Nanobody recognition of a DUF2441 domain-containing protein

The target is a DUF2441 domain-containing protein, of which the sequence may represent a single domain.

Target sequence: MEQYTTYRVKGKEIGLTFLFKYTLNGDLNGFEVAEGVLEDKQMSWLFSPRFPATESLIKANWINNTDICSKFDISIKPADISFNAMWTIFEYKVGKLEAEKEYKKMKEAEIIECMIAIPGYLKHIRENSIAQIHLCRYISKKRYQDELPTSPKGKNENPLLRNLAYKKTEK

The starting binder is a nanobody: EVQLVESGGGLVQAGGSLRLFCAASGFTLSDYNIAWLRQAPGKRREWVALILPKSFTVYADSVKDRFTISRDNAKNTVSLQMNSLKPEDTAIYFCARGGDGPLDLWGQGTQVTVSS

All structures are computed, and every statement about binding rests on a prediction for the interface, with nothing measured. Numbering is sequential along each chain, without an antibody scheme.

The target site comprises a strand (Phe31 to Val33), helical residues (Asp40, Met43, Ser44, Phe47) and loop residues including Leu28, Glu39, Ser48, Phe51 and Ala53. The nanobody meets it with all three CDR loops and part of its framework. Each variant is compared with the template, the best design up to that point.

1. Phe56Ile with Gly99Arg weakens predicted binding, and neither mutation is kept. In the template, Phe56 of CDR2 rests on target Leu28, Asn29 and Gly30, while Gly99 of CDR3 grazes Ser48 and Pro49. The variant has no reliable pose, so losing the ring cannot be separated from adding a long, charged side chain.

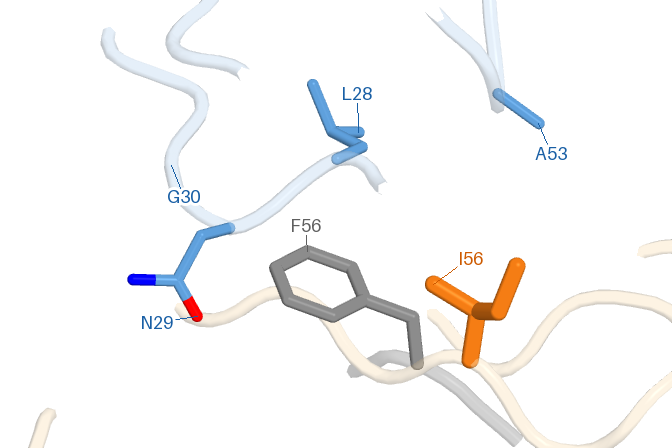
Phe56Ile near target Leu28, Asn29 and Gly30, with the old side chain gray, the new one orange and target residues blue. These views use one predicted model apiece and draw its polar contacts as dashes; the text counts only contacts that most of the models share.

2. Asn33Trp gives weaker predicted binding and is discarded. Asn33, in CDR1, hydrogen-bonds to the backbone of target Phe47 and Ser48. The tryptophan variant cannot be placed with confidence, plausibly because a bulky indole cannot reproduce the close fit of a small amide against the main chain.

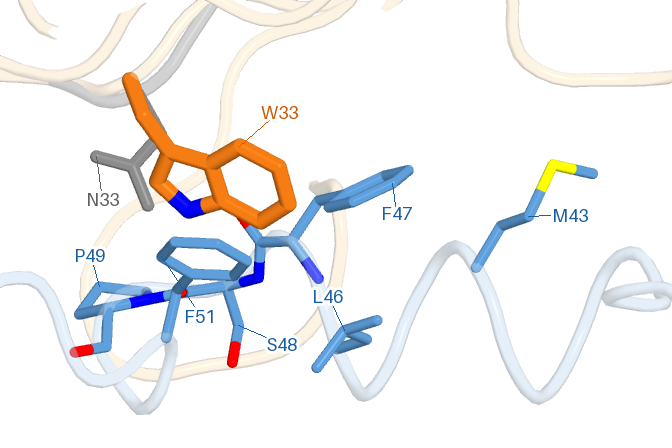
Asn33Trp beside target Phe47, Ser48 and Pro49.

3. With Phe56Tyr, predicted binding is essentially unchanged, and the template stands. The ring moves from target Leu28, Asn29 and Gly30 to Asp27, where the tyrosine packs and forms a hydrogen bond. In the framework, Arg45 gains a salt bridge to target Asp40, while Trp47 loses Met43. These gains and losses appear to cancel.

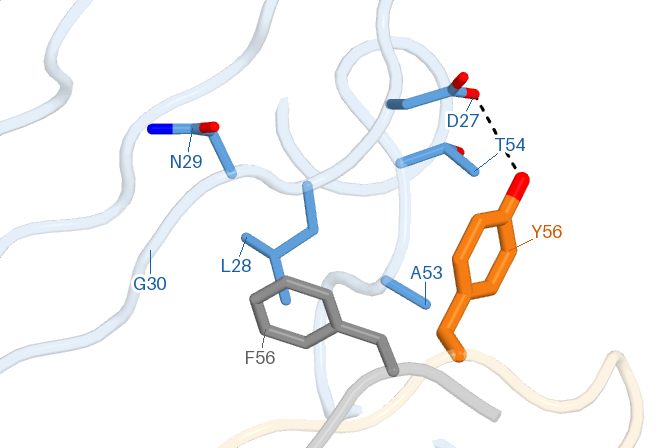
Phe56Tyr with target Asp27, Leu28, Asn29 and Gly30.

4. Predicted binding is weaker for Gly99Phe, which is set aside. The glycine only brushes target Ser48 and Pro49, yet no dependable pose emerges with a ring in its place. The position may lack room for a large side chain, or CDR3 may need the backbone freedom of glycine.

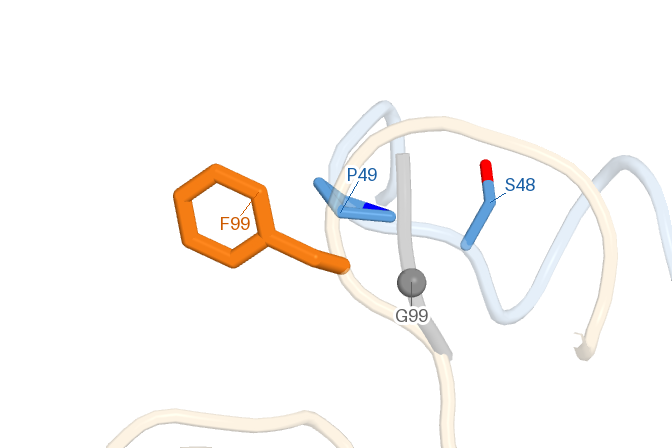
Gly99Phe next to target Ser48 and Pro49.

5. Together, Asn33Tyr, Leu50Glu, Phe56Thr and Gly98Met make predicted binding far weaker, and the set is dropped. They replace the backbone-bonding asparagine, put a charge where CDR2 Leu50 meets target Phe47 and Phe51, remove the ring on Leu28 and add bulk to CDR3. Burying a carboxylate against phenylalanines is probably costly, but no credible complex is obtained and no single mutation can be blamed.

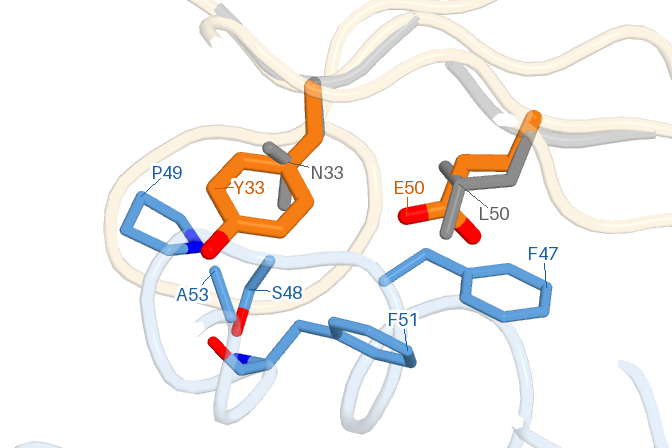
Asn33Tyr and Leu50Glu with target Phe47, Ser48 and Phe51.

6. Leu50Gly with Leu52Tyr also leaves predicted binding far weaker and is not retained. These neighboring CDR2 leucines cover a nonpolar patch, Leu50 on target Phe47 and Phe51, and Leu52 on Phe51 and Ala53. The variant has no settled pose. Glycine may leave a cavity, tyrosine may crowd the patch, or both.

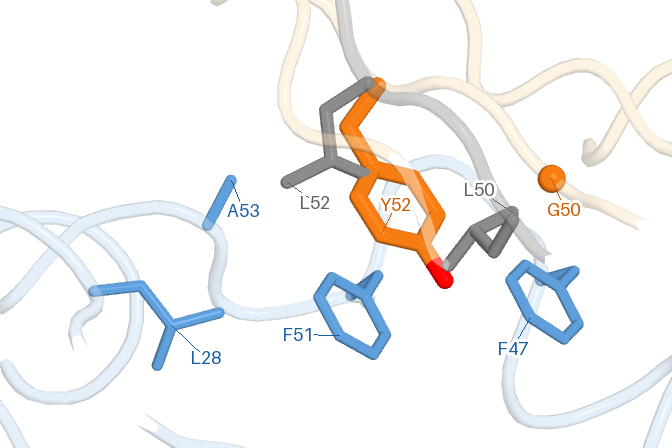
Leu50Gly and Leu52Tyr with target Phe47, Phe51 and Ala53.

7. Lys54Arg with Gly98Phe strengthens predicted binding, and this variant becomes the template. In CDR2, Lys54 has no lasting contact, whereas Arg54 forms a salt bridge with target Asp27. In CDR3, Gly98 merely skims target Phe47, Ser48 and Pro49, whereas Phe98 packs against Phe47, Ser48 and Phe51, adding a ring to the aromatic patch. Binder Arg44 and Arg45 come to rest on target Val37 and Met43, respectively, while Leu37 and Trp47 leave Met43 and Leu103 stops packing on Ser44. Either mutation, or both, could supply the gain.

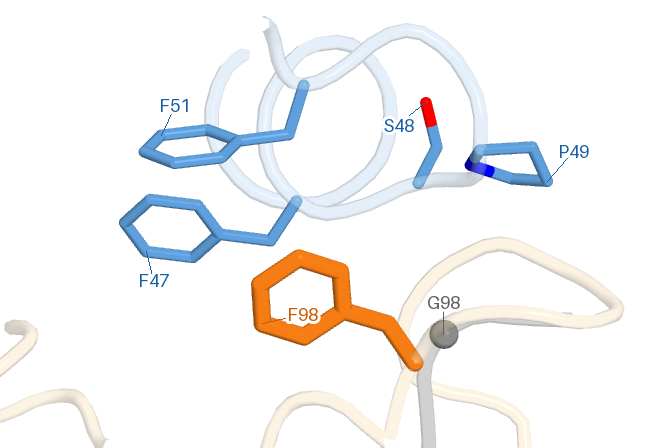
Gly98Phe with target Phe47, Ser48, Pro49 and Phe51.

8. Predicted binding is stronger with Ser55Gly, which is carried forward. Neither residue at this CDR2 position holds a contact with the target, and the changes occur elsewhere. In CDR3, Asp100 gains a salt bridge to target Arg50 and the Gly101 backbone hydrogen-bonds to Ser44, while framework Arg45 releases Met43. Glycine may ease a turn in CDR2 and let the nanobody settle differently, although the contacts do not establish this.

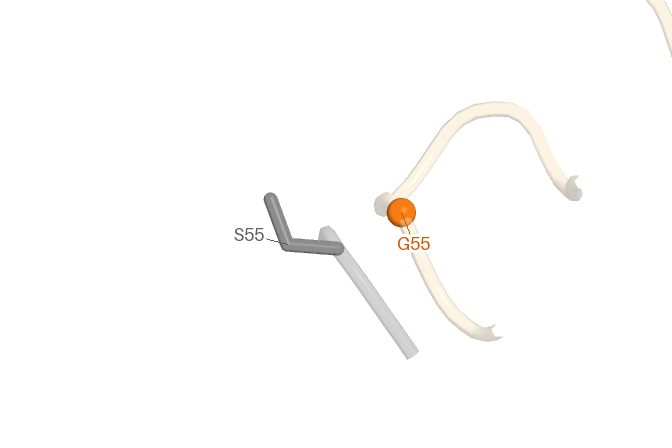
Ser55Gly, with no target residue close enough to be drawn.

9. Phe98Leu makes predicted binding far weaker, so phenylalanine stays. In the present template its ring lies against target Met43, Ser44 and Phe47. Leucine is also hydrophobic but yields no reliable pose, suggesting that this arrangement of CDR3 depends on side-chain shape as well as nonpolar character.

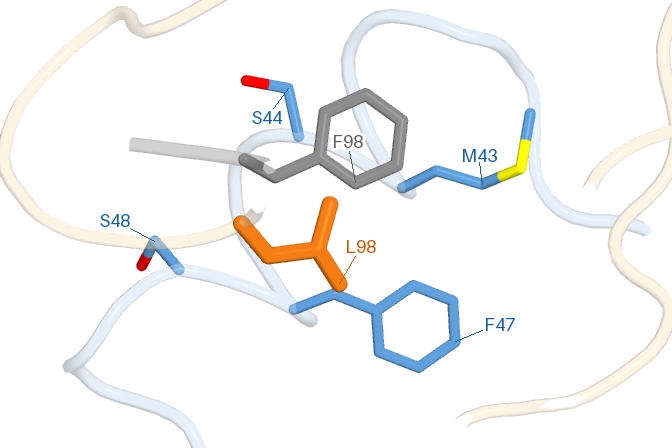
Phe98Leu with target Met43, Ser44 and Phe47.

10. For Phe98Ile, Gly99Thr, Gly101Arg and Asp104Lys combined, predicted binding is weaker, and the template is unchanged. Ile98 keeps target Phe47 but loses Met43 and Ser44, and Thr99, like the glycine, makes only glancing contact. Arg101 lacks the backbone hydrogen bond to target Ser44, and Lys104 lacks the bond that Asp104 makes to the same serine. Leu103 gains packing on target Asp40, but this apparently fails to offset the looser hold on Ser44.

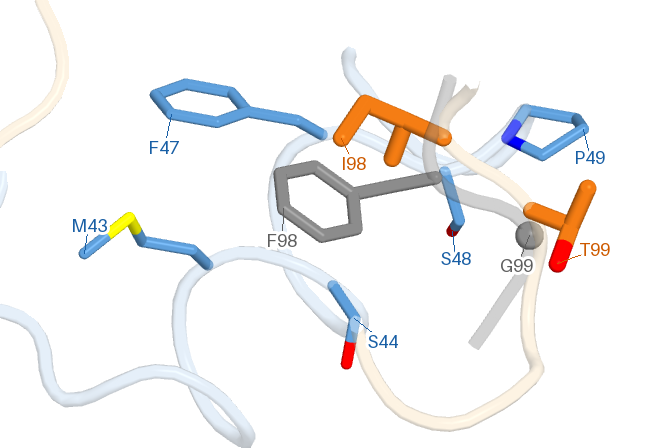
Phe98Ile and Gly99Thr with target Met43, Ser44, Phe47 and Ser48.

11. Leu50Asp, Phe56Tyr, Phe98Tyr and Asp100Gln together give far weaker predicted binding and are discarded. The template's Asp100 hydrogen-bonds through its backbone to target Ser44, packs on Trp45 and Arg50, and pairs with the charge of Arg50, which glutamine cannot do. Asp50 brings a charge to the site facing target Phe47 and Phe51. Phe56Tyr alone is neutral in an earlier template, so the other mutations are likelier causes, but the pose is too uncertain to say more.

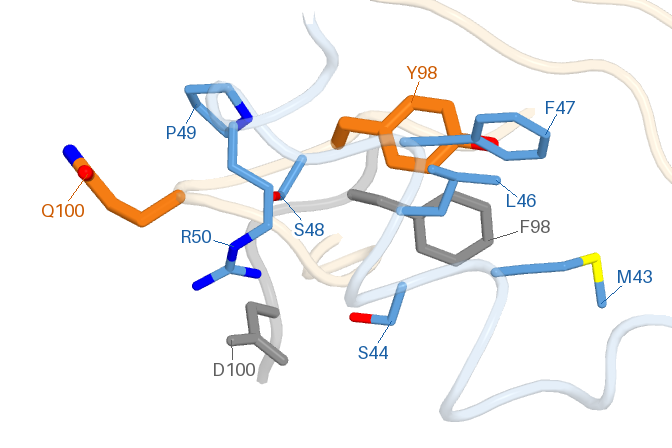
Phe98Tyr and Asp100Gln with target Ser44, Phe47 and Arg50.

12. With Phe98Tyr alone, predicted binding is far weaker, and the mutation is rejected. Only a hydroxyl is added, yet the complex is no longer modelled with confidence. The packing against target Met43, Ser44 and Phe47 may offer that group neither space nor a partner. This mutation could by itself account for the preceding result.

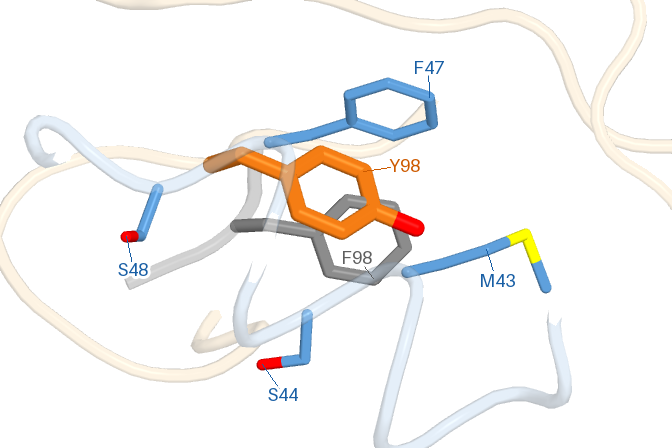
Phe98Tyr with target Met43, Ser44 and Phe47.

13. Phe98Gly, a return to the starting residue, greatly weakens predicted binding and is not adopted. It removes the side chain that meets target Met43, Ser44 and Phe47, and no dependable pose remains. Since the starting design binds in the model with Gly98, the need for the ring seems specific to this template.

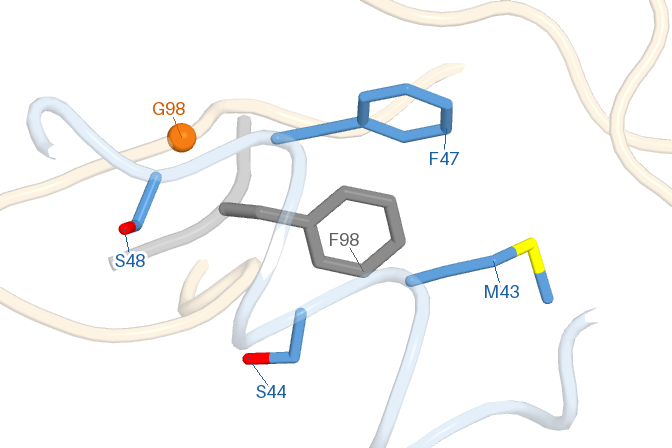
Phe98Gly with target Met43, Ser44 and Phe47.

14. Predicted binding is far weaker with Leu52Ser, so leucine is retained. The variant has no convincing pose. A short, polar serine presumably cannot cover target Phe51 and Ala53 as leucine does, and this isolated change marks position 52 as important in its own right.

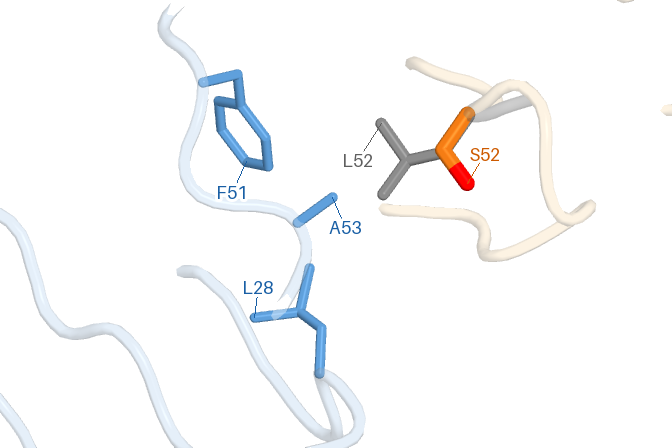
Leu52Ser with target Leu28, Phe51 and Ala53.

15. Leu50Tyr, Phe56Leu, Phe98Leu and Asp104Asn jointly leave predicted binding far weaker, and none is kept. They alter the packing on target Phe47, Phe51 and Leu28, along with a hydrogen-bond partner of Ser44, and the nanobody cannot be reliably placed. Because Phe98Leu alone has a similar effect, little can be inferred about the other three.

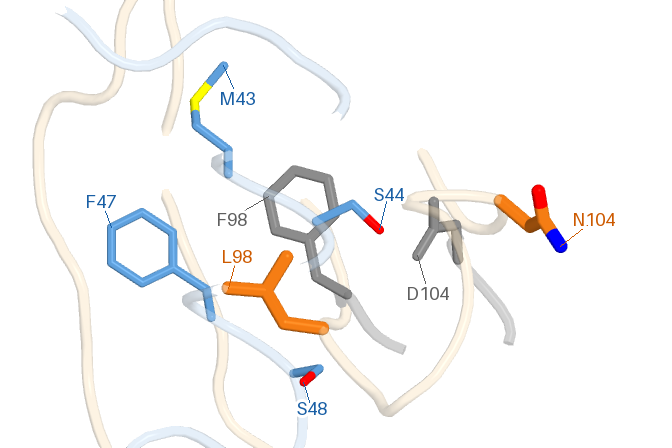
Phe98Leu and Asp104Asn with target Met43, Ser44 and Phe47.

16. Phe56Thr, Phe98Gly, Asp100Pro and Pro102Gly together give stronger predicted binding and form the new template. Thr56 keeps target Leu28 but loses Asn29. Gly98, Pro100 and Gly102 touch the target only lightly, and the salt bridge to Arg50 disappears, as do the hydrogen bonds from positions 100, 101 and 104 to Ser44. Instead, binder Leu37 and Leu103 pack on target Met43, and the Leu103 backbone hydrogen-bonds to Ser44, much as in the starting design. Relocating the proline may reshape CDR3 so that it no longer needs Phe98, although no mutation can be credited individually.

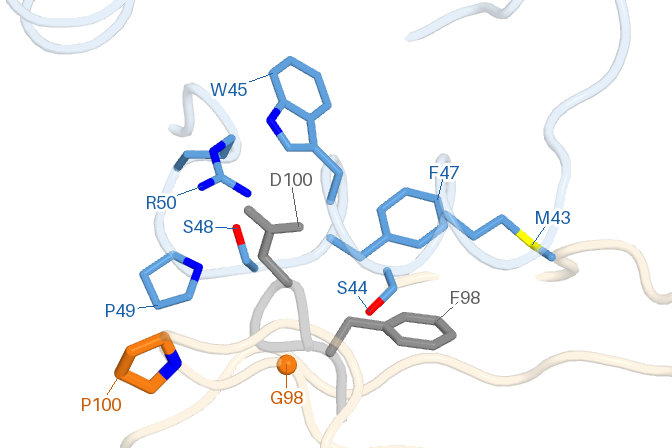
Phe98Gly and Asp100Pro with target Ser44, Phe47, Pro49 and Arg50.

17. Leu29Val leaves predicted binding about the same and is not carried forward. Neither side chain at this CDR1 position keeps contact with the target, consistent with a conservative change outside the interface.

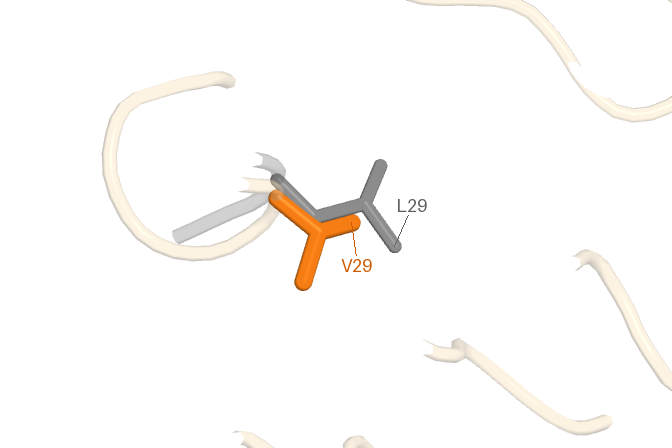
Leu29Val, with no target residue within drawing range.

Variant 16 is the best design overall. It differs from the start by Lys54Arg, Ser55Gly, Phe56Thr, Asp100Pro and Pro102Gly, and has a confidently modelled interface with far stronger predicted binding.

Final sequence: EVQLVESGGGLVQAGGSLRLFCAASGFTLSDYNIAWLRQAPGKRREWVALILPRGTTVYADSVKDRFTISRDNAKNTVSLQMNSLKPEDTAIYFCARGGPGGLDLWGQGTQVTVSS

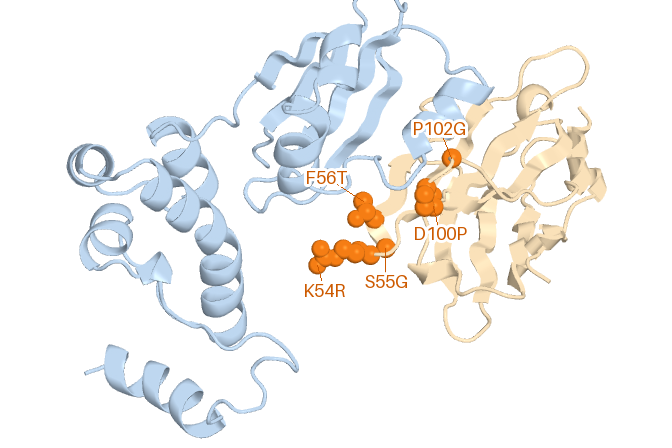
The final complex, with the target pale blue, the binder pale orange and side chains that differ from the start as orange spheres.

The predictions favor a binder that covers the target's nonpolar residues and hydrogen-bonds alongside them. Binder Leu50 and Leu52 supply medium-sized aliphatic side chains for target Phe47, Phe51 and Ala53, while Trp47 rests on Phe31 and Phe47, and Val58 on Phe31. Binder Leu37 and Leu103 cover target Met43. The polar anchors are the small amide of Asn33 on the backbone of target Phe47 and Ser48, the Leu103 backbone on Ser44, and Arg44 paired with Glu39. Binder Asp61 lies near target Glu32, a possible repulsion that remains untested.

Position 56 is more permissive, accepting tyrosine alone or threonine in combination. Position 98 depends on its surroundings: phenylalanine is favored in the CDR3 carrying Asp100 and Pro102, while glycine serves in the final loop with Pro100 and Gly102. The predictions argue against bulk at binder positions 33 and 99 and a small polar residue at 52. They also disfavor replacing Leu50, although that is tested only alongside other mutations.